The target was a STAS domain-containing protein from Paenibacillaceae.

Target sequence: MCFEIQESDHQIILILTGFISVNEATSIRQKLFPLLQQRFHSITFQLGNVTEMDSSGLGLMLAVQKIAADYNASITYTNVSEPLKARLHMAGISL

Starting binder sequence: NKLSKKEEKKLKKLLKKGAKKFKKQTKQQYKDIKFFAPELTKEQTVRVLIAGARSYLKKAAGGNDSDFVNKLVIELAEELRDDITEVVEEEEQ

A model of the two together, with the target as the first chain:
């Protein structure tokens, strides 16, 4: 499986691995978004094992960014490769 | 990493073929983005699609990290901007 979610005390860690396309993004959304609809304080994306991300993955991350902003929750990205960092910046994600 | 002229020619053909293939997928990629983030503006959606095109082209080149490939990926993805913008405008009408 391409992802893991750890939740404790309203803090969420999302660990992503491999290529994140529409199938992976859909599975992540189904598991993650119910947690985001409850009050949460932070979400951390651990991206060190992500090899690539297409438009679906970028769309998912933009959606999570908006939800975190709406809840005034912190959002953090760790271990982002330089090529992925560039793609995230193009999509409007600040690191 | 320097590539031979033969390798450059081969990779250029692969990347141009990949750009044509991505162009045909733009409408589906748009629908995928809107499924996750329906509130994006047209400008944001175009940016996400161009970023996606760069990822697609990099994968089409087998992840080759040469200056030749990296520069060509950027150029080809930007050449798709007008086509991508047209698709986004048509779908948002």
């Amino acid at each position: 499986m391409c992802f893991e979610i750890q939740e404790s005390d309203h803090q969420i860690i999302l660990i992503l691995t491999g290529f994140i396309s529409v199938n992976e993004a859909t599975s992540i959304r189904q598991k993650l978004f119910p947690l985001l609809q409850q009050r949460f304080h932070s979400i951390t994306f651990q991206l060190g094992n992500v090899t690539e991300m297409d438009s679906s993955g970028l769309g998912l991350m933009l959606a999570v960014q908006k939800i975190a902003a709406d809840y005034n929750a912190s959002i953090t990205y760790t271990n982002v490769s330089e090529p992925l960092k560039a793609r995230l910046h193009m999509a409007g994600i600040s690191l | 990493n320097k590539l031979s002229k033969k390798e450059e020619k081969k990779l250029k053909k692969l990347l141009k073929k990949g750009a044509k293939k991505f162009k045909k997928q733009t409408k589906q990629q748009y629908k995928d983005i809107k499924f996750f983030a329906p509130e994006l503006t047209k400008e944001q959606t175009v940016r996400v699609l161009i970023a996606g095109a760069r990822s697609y082209l990099k994968k089409a080149a087998g992840g080759n990290d040469s200056d030749f490939v990296n520069k060509l990926v950027i150029e080809l993805a930007e050449e798709l901007r007008d086509d991508i913008t047209e698709v986004v405008e048509e779908e948002e009408q």

All structures and effects on binding described here were computed, and none was measured in a laboratory.

Bearing the E39D swap, the first mutant was predicted to bind the target more strongly than the starting design. Binder position 39 lay in the loop after helix 1, where glutamate and aspartate both rested against target K66. Aspartate kept the negative charge on a shorter side chain and may have let the loop settle closer, since binder A37 gained a contact with target G59. This mutant became the running best.

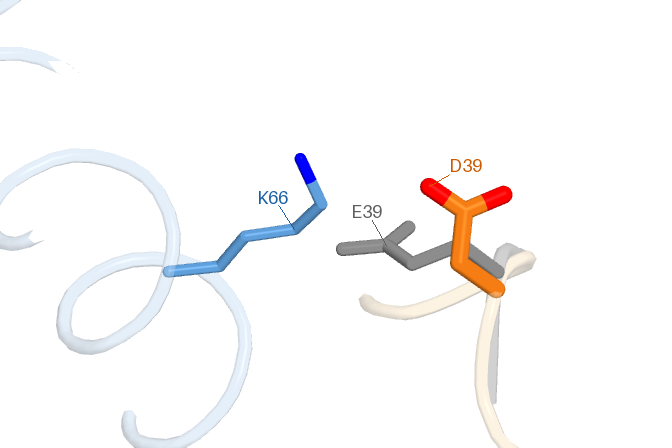
E39D beside target K66, with the old side chain in gray, the new one in orange and the target residue in blue. Throughout, dashed lines are the polar contacts of just the one model drawn; the text follows the consensus of the predictions, so the two can differ.

L40F likely made the design a far looser binder than the running best. In the same loop, binder L40 had packed against target L62, but with phenylalanine there the binder could not be placed reliably on the target. The rigid ring was perhaps too bulky for a spot that suited leucine, and L40 stayed.

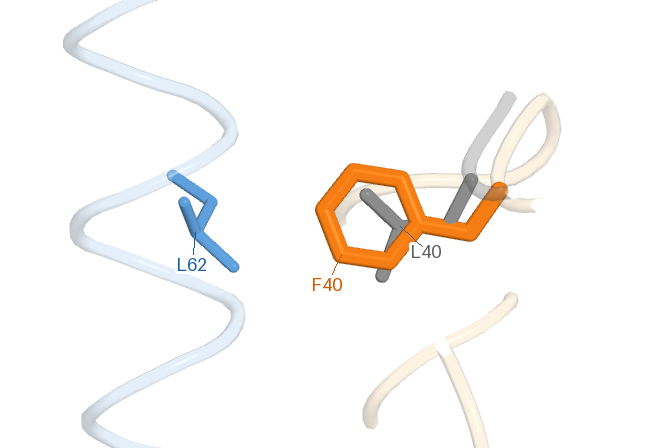
The L40F swap and target L62.

Against the running best, V48M likely lost on binding by a wide margin. Binder V48, in helix 2, had nestled among target S55, L58 and A91. The mutant gave no dependable model of the complex, so the explanation is an inference: methionine, though also hydrophobic, may have been too long for the space. Valine was retained.

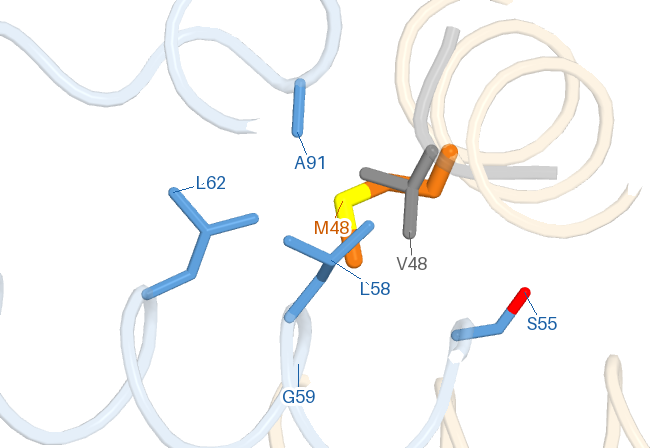
V48M with target S55, L58, G59, L62 and A91.

Taken together, F36Y and D39E seemed to hurt predicted binding badly. Binder F36, in helix 1, had lain against target A25, T26, R29, S56, G59 and L60. Tyrosine hydrogen-bonded to target T26 but no longer reached S56, G59 or L60, while binder E39 formed a salt bridge with target R29. Farther away, binder R47 lost its hydrogen bond to the backbone of target M90. The new polar contacts may have come at the price of a shifted fit. Because D39E also undid a favorable swap, the tyrosine could not take all the blame. Neither was kept.

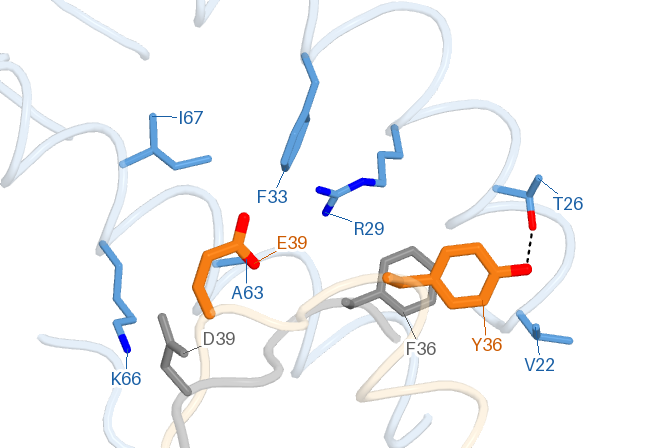
F36Y and D39E among target residues including V22, T26, R29 and K66.

For this binder, the pair F35E and F36A greatly hindered modelled binding. In helix 1, binder F35 had only grazed target R29, and its replacement leaned on target V22. Alanine at binder position 36 still touched target A25 and S56 but gave up T26, R29, G59 and L60. Losing the ring's broad packing was a plausible cause, although the swaps were not tested separately. Both phenylalanines remained.

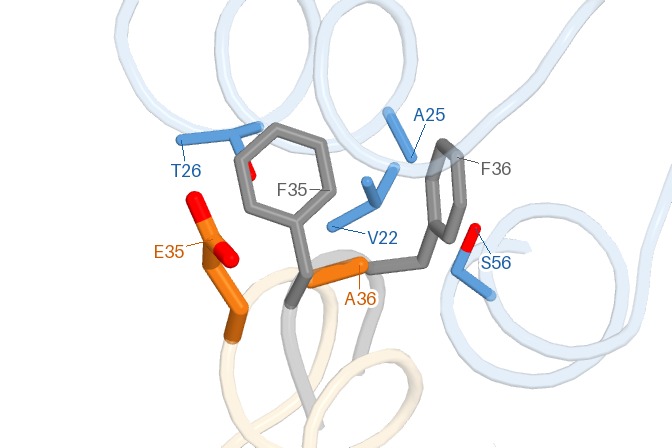
F35E and F36A near target V22, A25, T26 and S56, with the old binder laid onto the new pose.

Provided I33A and A51Q were present, the binder's hold on the target was expected to tighten. In helix 1, alanine preserved the contact that isoleucine had made with target S55. In helix 2, binder A51 had touched target R87 and M90, whereas glutamine packed against L58, M90 and A91 and hydrogen-bonded to R87. Its neighbors paid for this: binder V48 lost target L58 and A91, and binder I50 lost target M90. This mutant alone could not show which swap helped. Both entered the running best.

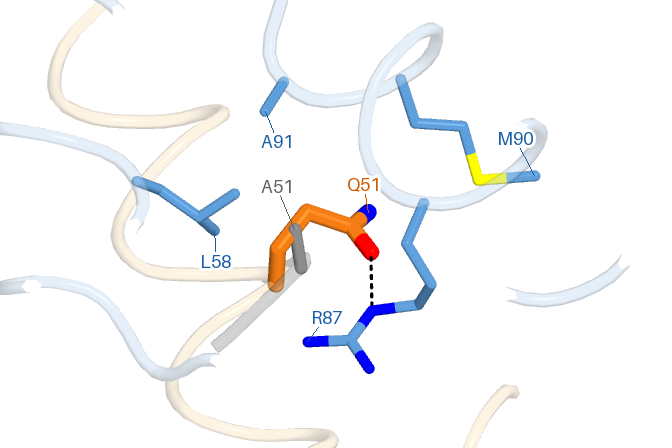
A51Q with target L58, R87, M90 and A91.

With the A37V swap, the binder was predicted to bind much less strongly. Alanine in the binder's loop had sat against target G59, and valine extended that contact to L62 and A63. However, binder A33, D39 and L40 lost their respective contacts with target S55, K66 and L62. The branched side chain probably propped the loop away, gaining contacts for itself at its neighbors' expense. A37 was kept.

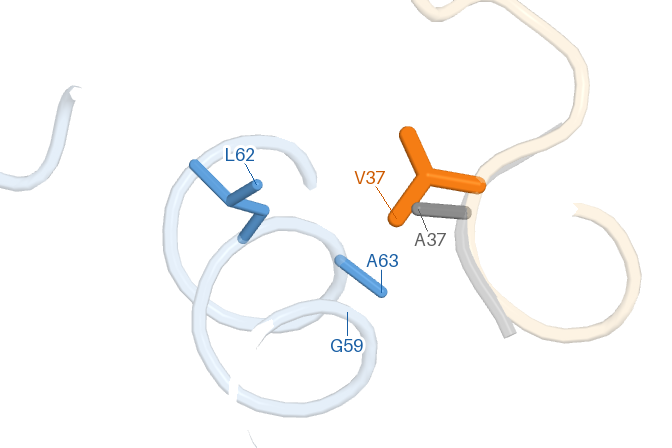
A37V facing target G59, L62 and A63.

Q51A made the design a tighter binder than the running best in the predictions. Restoring alanine in helix 2 removed the hydrogen bonds to target R87 and left a contact with M90. In exchange, binder V48 regained target A91, and binder I50 and R54 packed against target M90. Close seating of the helix apparently mattered more than the glutamine's bonds. The reversal was carried forward, and it pointed to I33A as the useful half of the earlier pair.

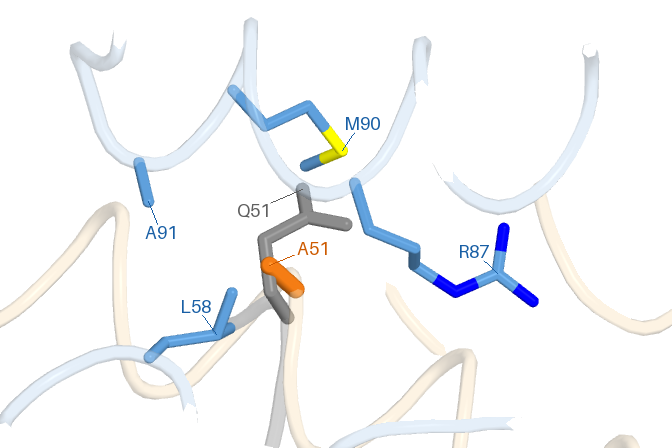
Q51A beside target L58, R87, M90 and A91.

Against the running best, A51N likely lost heavily on binding. Asparagine traded the alanine's contact with target M90 for one with L58 and a backbone hydrogen bond to R87. Binder V48 again lost target A91, and binder R54 lost target M90. As with glutamine, a larger, polar side chain seemed ill suited to this mostly hydrophobic patch, so alanine stayed.

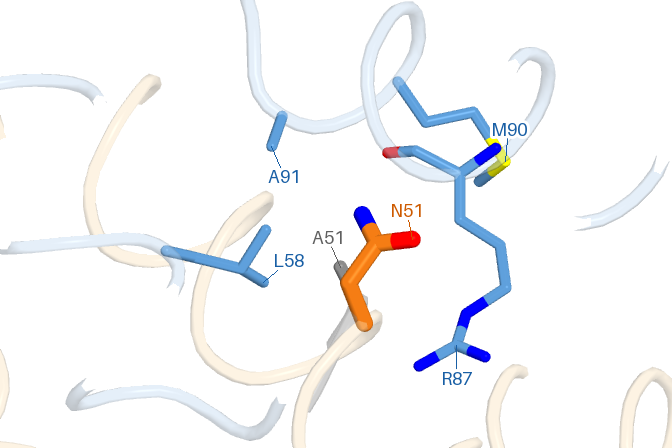
A51N and target L58, R87, M90 and A91.

K59R seemed neutral for computed binding. Lysine in binder helix 2 had rested on target F19, and arginine kept that contact while also reaching target E52. Meanwhile, binder S55 lost its hydrogen bond to target R87. The gain and the loss may have cancelled, and the running best kept its lysine.

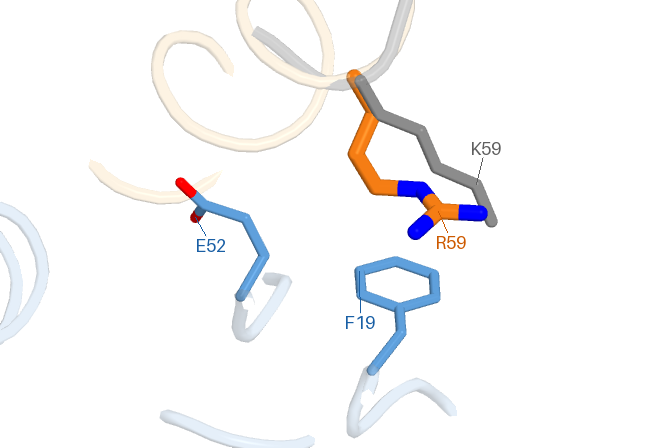
K59R next to target F19 and E52.

For this binder, G52A helped predicted binding. Glycine in helix 2 had only brushed target D54, S55 and L58, whereas alanine packed against D54 and S55. Binder Q29 gained packing and a hydrogen bond to the backbone at target S55, and binder V48 recovered target L58, although binder A33 eased away from target S55. The added methyl group probably filled a small gap, and alanine also generally stabilizes a helix better than glycine does. G52A joined the running best.

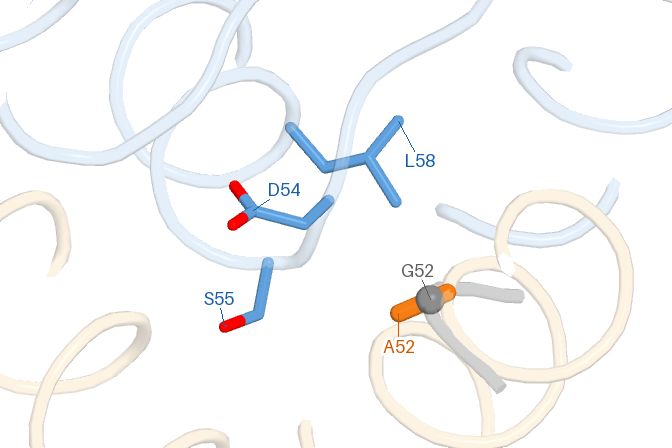
G52A against target D54, S55 and L58.

Once V48F was present, the binder's hold was expected to loosen sharply. The valine in helix 2 had fitted against target S55, L58 and A91, and no trustworthy arrangement of the two proteins emerged with phenylalanine. Together with the methionine result, this suggested a site with little room to spare. V48 remained.

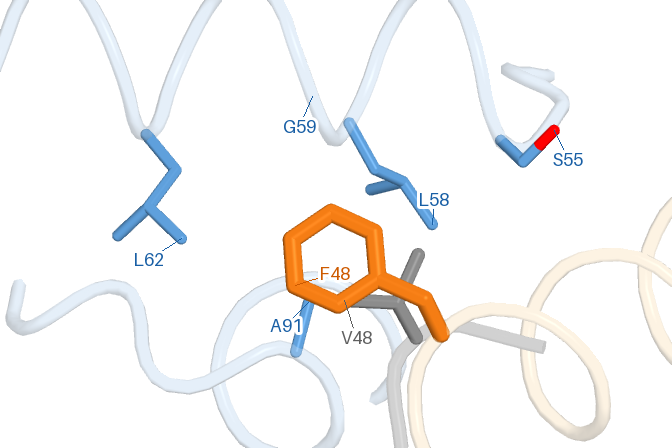
V48F amid target S55, L58, G59, L62 and A91.

Bearing S55W and K58M, both in helix 2, the binder was predicted to bind less strongly. Binder S55 had hydrogen-bonded to target E52, R87 and the backbone of M53. Tryptophan replaced these bonds with one to the backbone of target T51 and with packing against E52, M53, L84 and R87. Binder K58 had lain against target E52, but methionine merely skimmed target R87. Either the serine's lost bonds or the missing positive charge beside the target's glutamate could have been responsible. The pair was dropped.

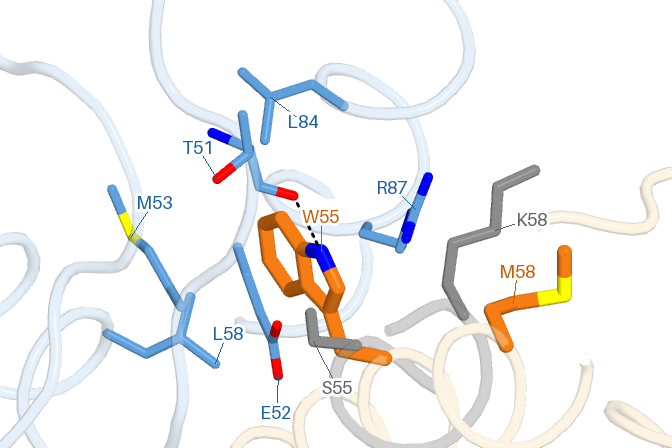
S55W and K58M with target T51, E52, M53, L58, L84 and R87.

A33S and R47Y together likely made a much looser binder than the running best. In helix 1, serine was as marginally in touch with target S55 and G59 as alanine had been. In helix 2, binder R47 had hydrogen-bonded to the backbone of target M90, while tyrosine only packed against that residue. The lost bond was the visible change, but serine's weaker preference for helices could also have contributed. Neither swap went forward.

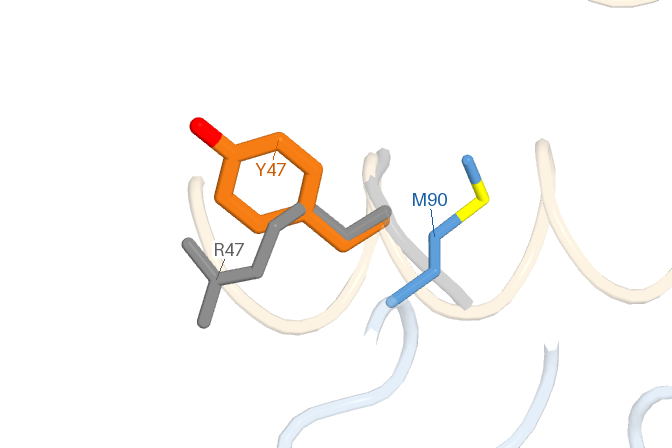
R47Y beside target M90.

Against the running best, V48W with A51L likely lost a great deal of binding strength. Binder V48 had contacted target S55, L58 and A91, and binder A51, a helical turn away, had contacted target M90. With both enlarged, the modelled complex was too uncertain to interpret. Crowding would fit the other variants at both positions, though the cost could not be divided between them. The smaller residues stayed.

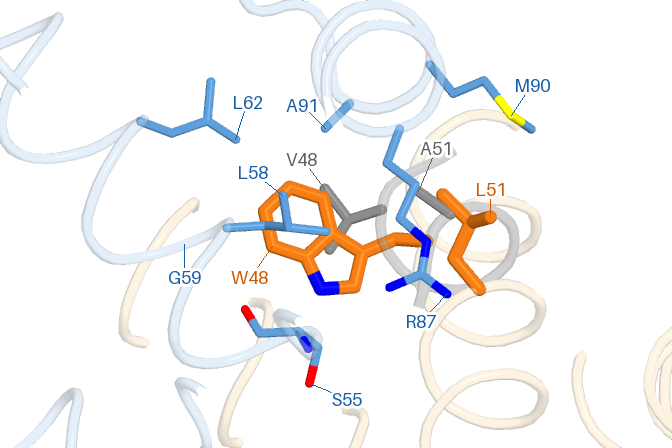
V48W and A51L with target residues including S55, L58, R87, M90 and A91.

S55D seemed to hurt computed binding severely. The serine in binder helix 2 had bonded to target E52, R87 and the backbone of M53, while the aspartate mutant found no well-defined position on the target. Aspartate normally cannot donate a side-chain hydrogen bond, and its charge may have been repelled by target E52 and D54 despite the nearby R87. Serine was retained.

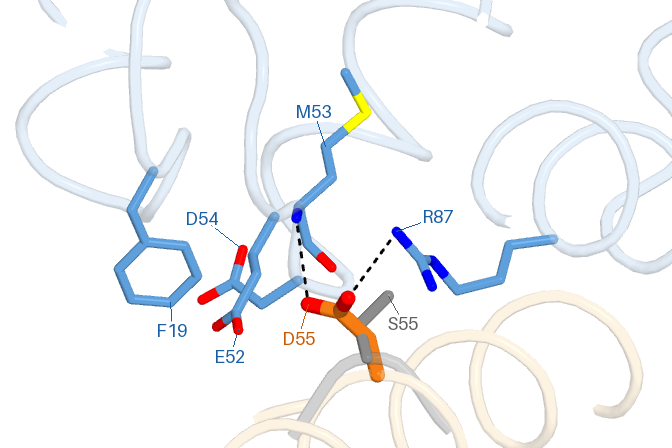
Binder swap S55D near target F19, E52, M53, D54 and R87.

For this binder, R54A combined with K59R helped modelled binding. In helix 2, alanine kept the contacts that binder R54 had made with target R87 and M90, and binder R59 added target E52 to the lysine's contact with F19. Binder R47 gained a hydrogen bond to the backbone of target H89 and a contact with A91, and binder D39 returned to target K66, though binder V48 and I50 lost target A91 and M90, respectively. Removing a positive charge near target R87 may have relieved repulsion. The earlier tie for K59R hinted that R54A mattered, but that comparison preceded G52A. Both swaps were kept.

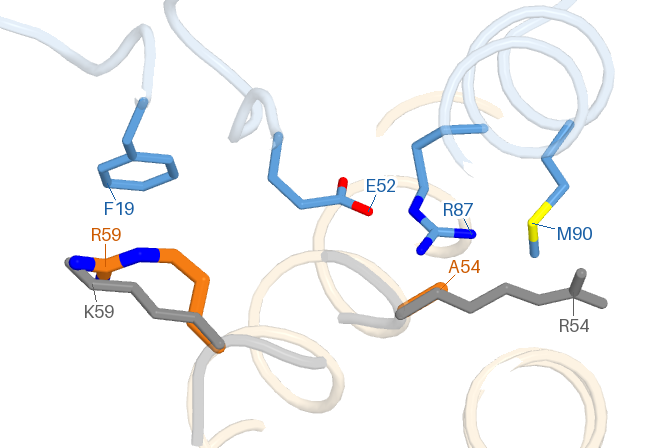
R54A and K59R with target F19, E52, R87 and M90.

This mutant ranked best overall. It differed from the start by I33A, E39D, G52A, R54A and K59R, had a confidently modelled interface, and was predicted to bind far better.

Final binder sequence: NKLSKKEEKKLKKLLKKGAKKFKKQTKQQYKDAKFFAPDLTKEQTVRVLIAAAASYLKRAAGGNDSDFVNKLVIELAEELRDDITEVVEEEEQ

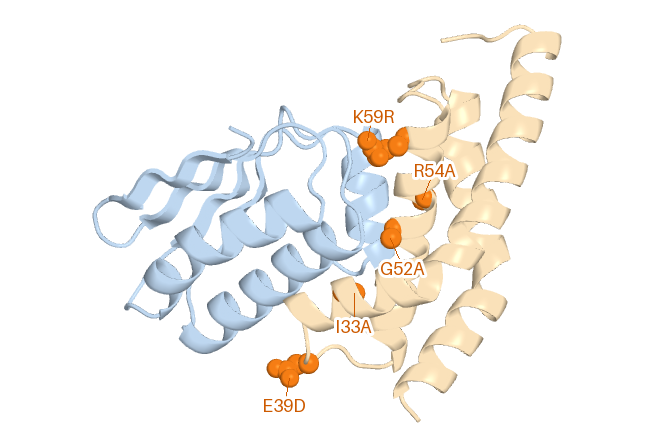
The whole final complex, with the target in pale blue, the binder in pale orange and the side chains that differ from the start as orange spheres.

Overall, the predictions favored a binder that sat close to this target on compact side chains. In binder helix 2, that meant valine at 48 against target S55 and L58, alanine at 51 and 54 against target R87 and M90, and alanine rather than glycine at 52. In helix 1 and the loop, it meant alanine at 33 and 37 and a short acidic residue at 39 beside target K66. Among these, binder F36 supplied broad aromatic packing and binder L40 covered target L62.

The favored design also had well-placed polar groups: binder Q29 bonded to target S55, binder R47 bonded to the backbone of target H89 and M90, and a serine at binder position 55 and positive residues at 58 and 59 faced target E52. The predictions argued against added bulk at binder positions 37, 40 and 48, amides at 51 and negative charge at 55. On the weaker evidence of paired swaps, they also discouraged replacing binder F36 or R47, or putting a large ring at 55.